The target is a universal stress protein from a Rubrobacteraceae bacterium.

Target sequence: MSDFPAKILVATDGSEDAMLAARTAISLVHDTGAELHIVHVGPKHVYPPPTAGPTPPTGTDQELRQEAQGVLDWQVNEIKKAGGEITKAHLRMGRPSEEILHLSEEITAGLIVVGNQGLGRGFSRMRRFLMGSVSEKVSRYARCSVMVVRRDLYERPPT

Starting minibinder: ELPAYPVKSKGVKITIESIEVFEEDGEKVVEVLMRSSDGVSILNRRRWPLDEPQPKVPVLEPDDSQ

Computed backbone of the complex, before any changes:
């Protein structure tokens, strides 16, 4: 246990792969006693209107934040049902990979755990592991270890 | 009818499919690809400067048959 990271940060978008990532992190915390941090990054809409005019409609950012908070709350409850103890839940608004990386540095996380999250453009293949752009950017730029978790769907025989 | 099968399986077996060490952009990288018997794949990746001691990359333990 002496070399295991003291803080694990799990990023979630509420997807099934994010749940797999969370279950992996719960198992690691159970075995090591690490702190469990979870983050959800909600979208931040910053379109200026094409024509200069009135300010953007009020309330849109608040609605996006409330939706994002709902995803985070739901995920926290699912983790607790699975037997996980959460040290802190974080809500961020912005670009997922950027906010995940920034938070990992802020809390000095030693491990980031992510699902193979939903698509931006450009699926990429990092050495024999197909992943979405968020998980690829986190894996490429993190200054700590990163685990990317996914379900194998295509060629898996049933059992 | 669908029985509630036991939630506890005999234990999920973890297989390490590959461990690769290489250099990328002037840094050392270790990638560990793992696969579980219940259909989960995990890529564990760590990078660090070449002049630092190599830290361990967290890896799930392989199958503990006993």
């Amino acid at each position: 246990m002496s070399d295991f990271p003291a803080k694990i940060l799990v990023a979630t978008d509420g997807s099934e792969d994010a749940m797999l990532a969370a279950r992996t992190a719960i198992s690691l915390v159970h075995d090591t006693g690490a702190e469990l941090h979870i983050v959800h990054v909600g979208p931040k809409h910053v379109y200026p209107p094409p024509t200069a005019g009135p300010t953007p409609p009020t309330g849109t950012d608040q609605e996006l934040r409330q939706e994002a908070q709902g995803v985070l709350d739901w995920q926290v409850n699912e983790i607790k049902k699975a037997g996980g103890e959460i040290t802190k839940a974080h809500l961020r608004m912005g670009r997922p990979s950027e906010e995940i990386l920034h938070l990992s540095e802020e809390i000095t996380a030693g491990l980031i755990v992510v699902g193979n999250q939903g698509l931006g453009r450009g699926f990429s293949r990092m050495r024999r592991f197909l992943m979405g752009s968020v998980s690829e950017k986190v894996s490429r730029y993190a200054r700590c270890s990163v685990m990317v978790v996914r379900r194998d769907l295509y060629e898996r025989p049933p059992t | 009818e669908l029985p509630a099968y036991p939630v506890k399986s005999k234990g999920v077996k973890i297989t390490i499919e590959s461990i690769e060490v290489f250099e990328e952009d002037g840094e050392k990288v270790v990638e560990v690809l793992m696969r579980s018997s219940d259909g989960v794949s995990i890529l564990n990746r760590r990078r660090w400067p070449l002049d630092e001691p190599q830290p361990k990359v967290p890896v799930l333990e392989p199958d503990d048959s006993q």

Every structure and every effect on binding described here is computed rather than measured.

What does the change E31Y do in the binder's third strand?

Prediction: It greatly weakens binding. E31 only grazes target M126, yet with tyrosine the model finds no reliable placement for the binder. So faint a contact does not explain the loss. The starting design remains the template, the best design so far, on which each round builds.

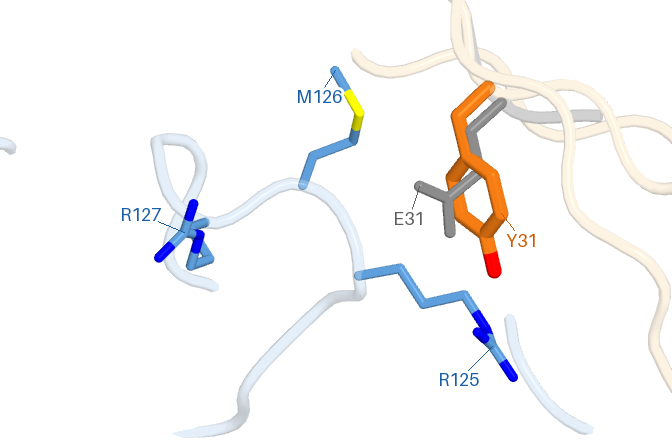
E31Y near target R125, M126 and R127, with the old side chain gray, the new one orange and target residues blue. Dashes in these pictures mark polar contacts in a single prediction; the discussion ignores those that don't recur across predictions.

How does S9L fare in the first strand?

Prediction: Computed binding goes up. S9 has no consistent partner, whereas leucine packs against S27 on a target helix. Binder Y5 also gains target P5, and binder L60 gains target M147. The longer, nonpolar side chain probably reaches surface that serine leaves uncovered. L9 joins the template.

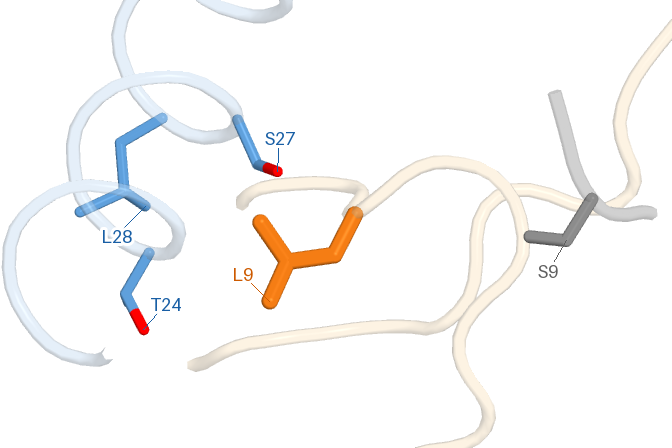
S9L beside target T24, S27 and L28, with the old binder overlaid on the new pose.

What happens when E20H is combined with E27D?

Prediction: The pair ranks worse and is dropped. E20 brushes target R125 and M126, and E27 forms a salt bridge with target R143; neither replacement keeps a steady contact. Binder D25 also loses its salt bridge to target R140. Weaker charge pairing is a plausible cause, but the two changes cannot be separated.

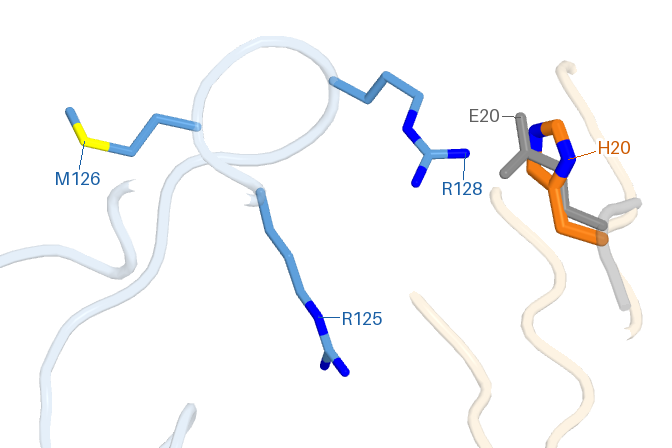
E20H near target R125, M126 and R128.

What about I42E with R45K, both in the fourth strand?

Prediction: This design is far less likely to bind, by the model, and has no dependable pose. In the template, this strand pairs with the target's own, with I42 against target M147 and V149, and R45 bonded to the backbones of target S139 and V146. Glutamate puts a charge on a nonpolar patch, a likely cost, though it is not tested alone. Neither change is kept.

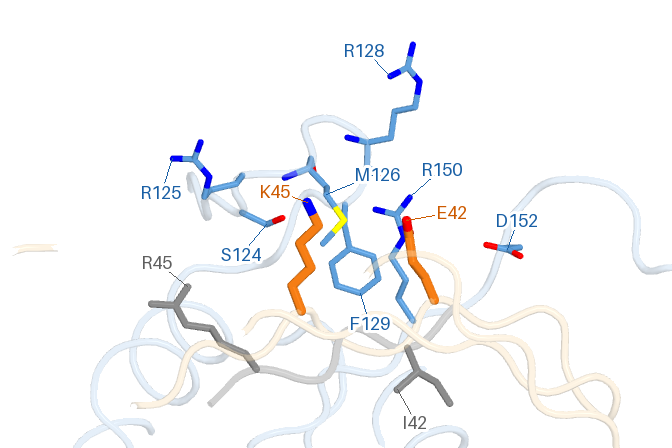
I42E and R45K overlaid on the template's pose, with target residues including F129, R150 and D152.

How does the same strand respond to S41P?

Prediction: The calculation strongly disfavors it. S41 packs against target F129, pairs with the backbone of target R150 and hydrogen-bonds to target D152. Proline retains the packing and a backbone bond to R150, but loses the bond to D152, as does binder G39. Lacking both a hydroxyl and a backbone NH, proline probably frays this end of the pairing. Serine stays.

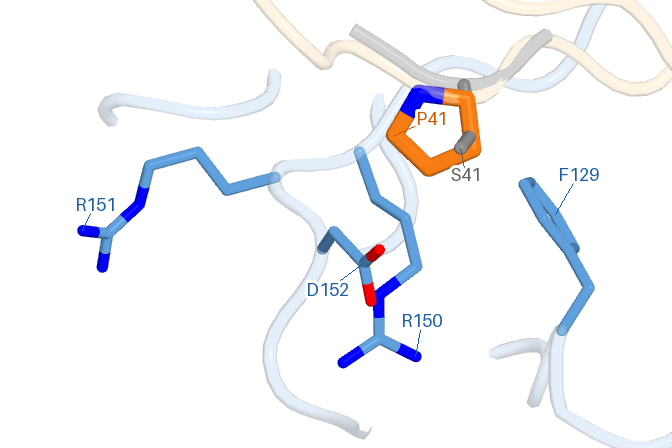
S41P among target F129, R150, R151 and D152.

What is the effect of R45L?

Prediction: Computed binding is essentially unchanged. Leucine gives up arginine's hydrogen bond to target S139 but still packs there and keeps the backbone bond to target V146. Backbone pairing and packing seem to matter more here than charge. The template retains R45.

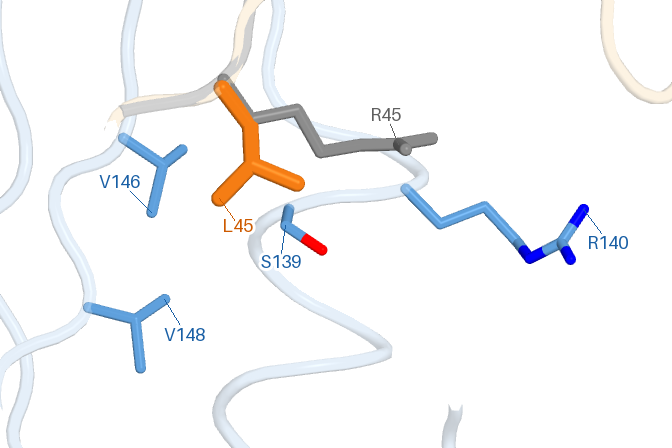
R45L with target S139, R140, V146 and V148.

And R45V together with R47M?

Prediction: The pair is predicted to weaken binding severely, and no convincing complex emerges. In the template, R45 lies against target S139, while R47 bonds to the backbone of target R140 and packs against target R143. Valine may be too short to cover S139, and methionine lacks arginine's hydrogen-bonding tip, but either change could be responsible. Both are discarded.

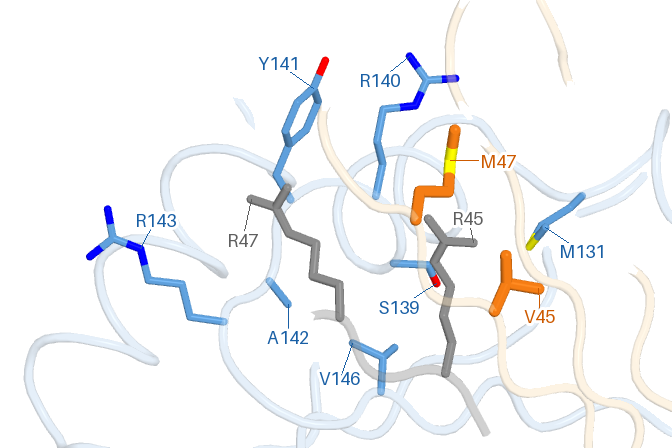
R45V and R47M near target S139, R140, R143 and V146.

What does reversing a charge with R46D do?

Prediction: It ranks far worse. R46 bonds to the backbone of target R143 and packs along C144 and S145. Aspartate reaches only S145, though it forms a hydrogen bond there, and binder Y5 loses its hold on target D3 and P5. Arginine's reach appears important, and R46 is retained.

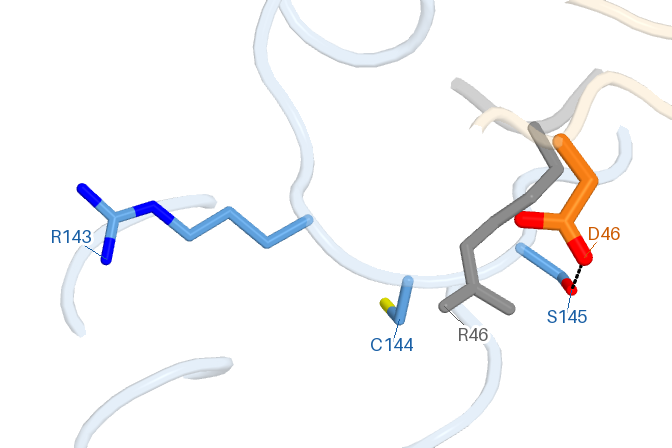
R46D beside target R143, C144 and S145.

How does V40E affect the start of the fourth strand?

Prediction: Computed binding goes down sharply, leaving the binder's position uncertain. V40 rests against L20 on a target helix. Pressing a carboxylate against that leucine probably costs water contacts without supplying a partner for the charge. The template keeps valine.

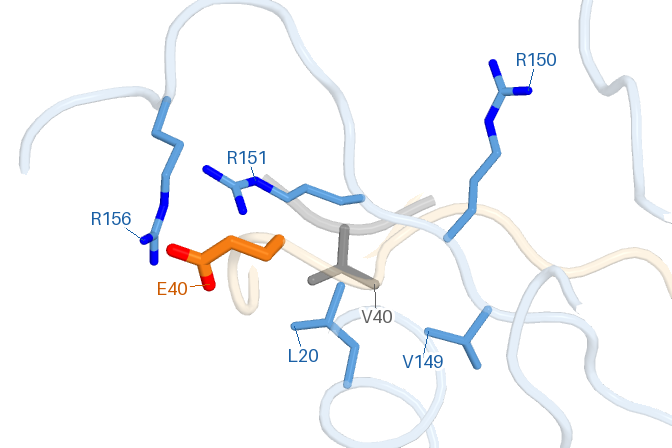
V40E overlaid on the template's pose, near target L20, V149, R150 and R151.

What comes of P58I in the fifth strand?

Prediction: It ranks about level with the template and is not adopted. Proline packs against target F4, L111, S145 and M147; isoleucine trades S145 for target P5 and keeps the rest. This largely hydrophobic patch seems to accept either nonpolar shape.

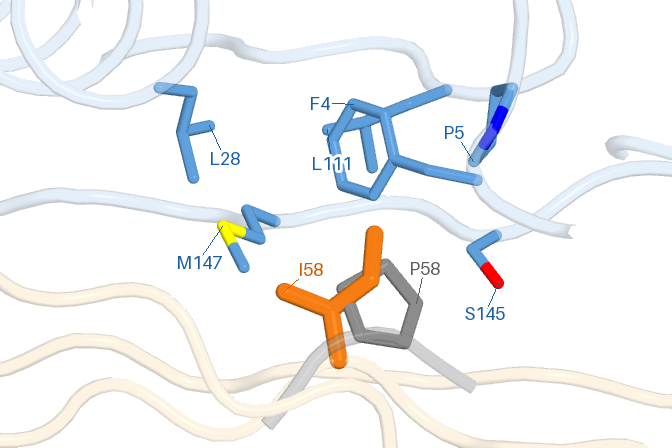
P58I among target F4, P5, L111, S145 and M147.

Returning to the first strand, what does L9Q do?

Prediction: Binding becomes much less likely, by the model. Leucine packs against target S27, while glutamine merely skims R23 and S27. Nearby, binder Y5, V7 and K8 lose contacts with target P5, F4 and D31, respectively. Together with the serine result, this suggests that nonpolar bulk at position 9 helps seat the strand. L9 stays.

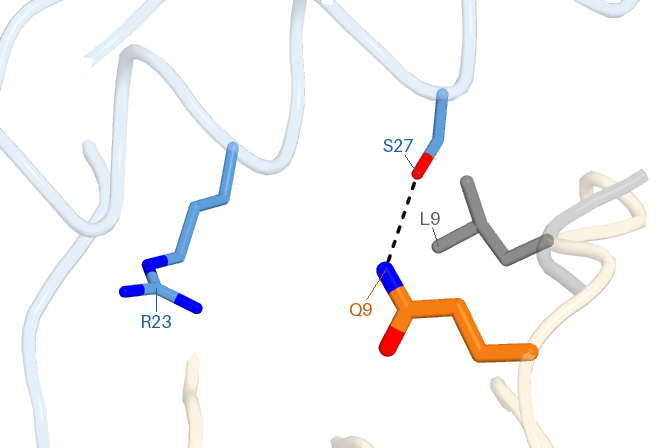
L9Q near target R23 and S27, with the old binder overlaid on the new pose.

How does P6R fare on that same strand?

Prediction: It is favored by the calculation and enters the template. Neither proline nor arginine touches the target consistently. Elsewhere, binder L60 gains packing against target L28, while binder K8 loses its bond to target D31. The contacts offer no clear explanation, so the benefit may be indirect.

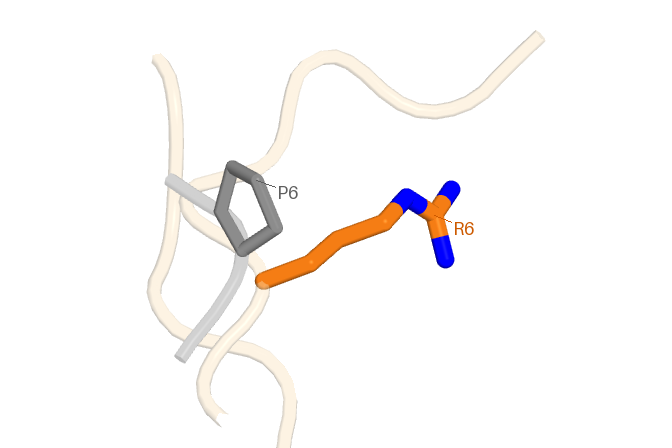
P6R, with no target residue close enough to be drawn.

What if E24Q accompanies R45K?

Prediction: The ranking barely moves, so the template stands. Q24 loses the salt bridge that E24 makes with target R140. K45 loses the hydrogen bond to target S139 and no longer crowds R140 with a like charge, while keeping its packing and backbone pairing. The effects may cancel, or each may be small.

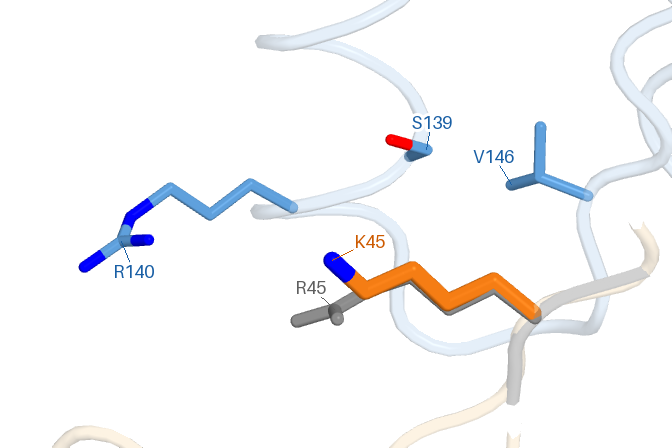
R45K near target S139, R140 and V146.

And if N44V accompanies R45K?

Prediction: This combination is predicted to strengthen binding, and both changes are carried forward. V44 packs against target M147, as asparagine does, but is nonpolar and well suited to a strand. K45 again keeps target S139 and V146 while shedding the S139 hydrogen bond and the close approach to R140. Valine may be the better match for methionine, although this round does not isolate its contribution.

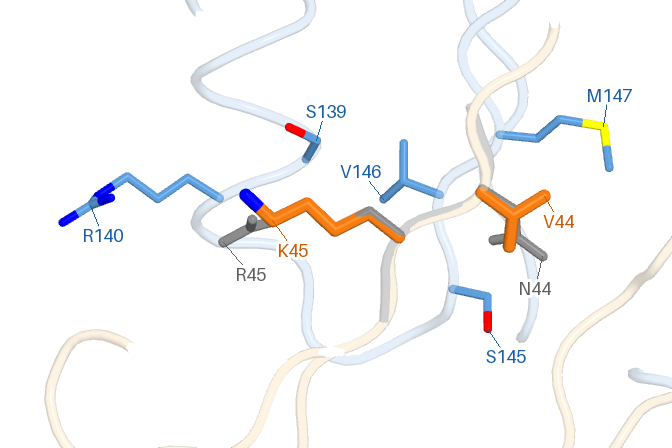
N44V and R45K with target S139, R140, S145, V146 and M147.

What do E24K and L60M do together?

Prediction: Computed binding holds roughly steady, and neither is kept. In this template E24 has no stable target contact, and lysine finds none either. L60 grazes target T24, L28 and M147, whereas methionine packs against L28. Binder E27 and R47 pick up target R143 and Y141, respectively, without an overall gain.

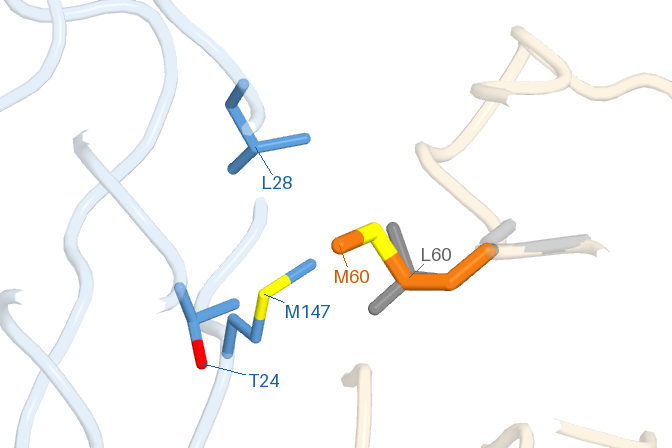
L60M near target T24, L28 and M147.

What happens with R47Y at the end of the fourth strand?

Prediction: The calculation has no real preference. Arginine hydrogen-bonds to the backbone of target R140, while tyrosine packs against S139 and R140. Ring packing may make up for the missing bond. R47 remains.

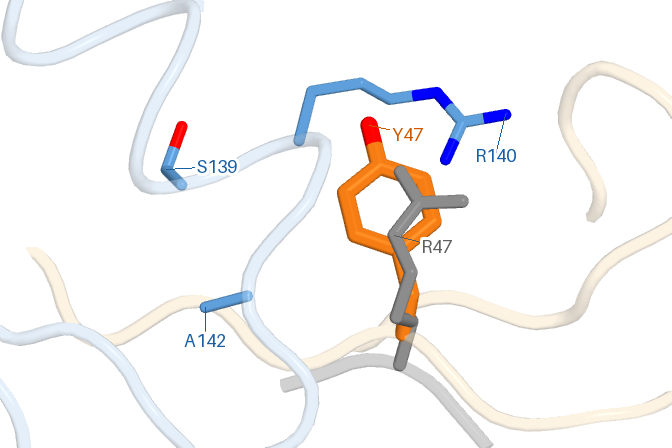
R47Y beside target S139, R140 and A142.

What does removing a hydroxyl with Y5F do?

Prediction: The design ranks about the same. Phenylalanine loses tyrosine's hydrogen bond to the backbone of target D3 but still packs against D3, F4 and P5, suggesting that the ring matters more than the hydroxyl. The template keeps Y5.

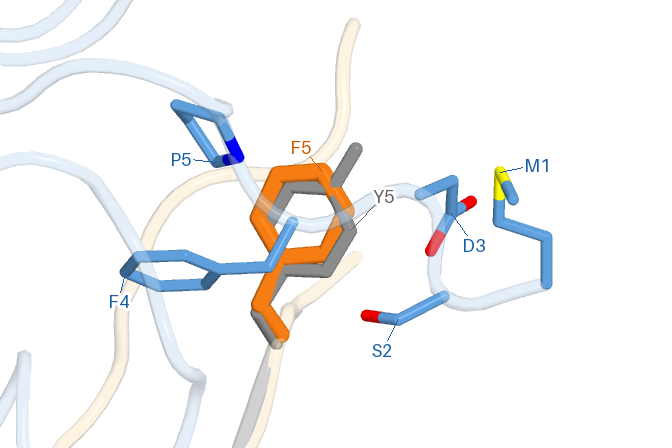
Y5F against target D3, F4 and P5.

Which design comes out best overall?

Prediction: The template carrying P6R, S9L, N44V and R45K ranks far better than the start, with a confidently modelled interface.

Final sequence: ELPAYRVKLKGVKITIESIEVFEEDGEKVVEVLMRSSDGVSILVKRRWPLDEPQPKVPVLEPDDSQ

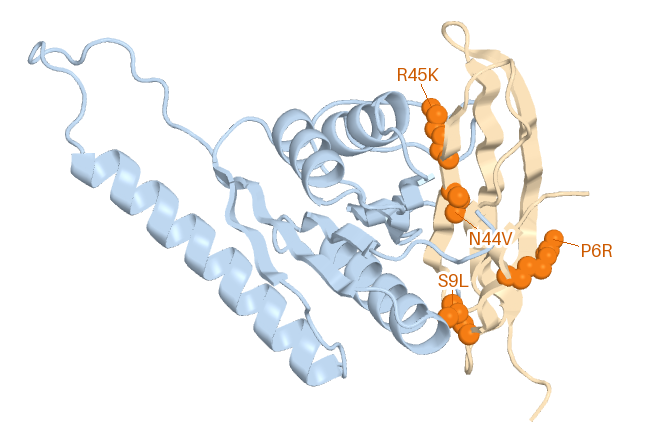
The final complex, with the target pale blue, the binder pale orange and the changed side chains as orange spheres.

What does this target want from a binder?

The predictions favor a strand whose backbone pairs with the target at V146, V148, R150 and D152, here through binder positions 45, 43, 41 and 39. They favor nonpolar side chains along it: V40 against target L20, I42 and V44 against target M147, and L43, helped by L33, against target F129. Serine at binder 41 and arginine at 46 supply polar contacts, and binder R35 pairs with target D152. Position 45 accepts arginine, lysine or leucine, and 47 accepts arginine or tyrosine.

On the flank, the model favors leucine at binder 9 against target S27, and accepts either aromatic ring tried at 5 and proline or isoleucine at 58. It prefers arginine to proline at 6 and glutamate to tyrosine at 31, for unclear reasons. It disfavors proline at 41, glutamine at 9 and acidic residues at 40 or 46, as well as the combinations I42E with R45K, R45V with R47M, and E20H with E27D.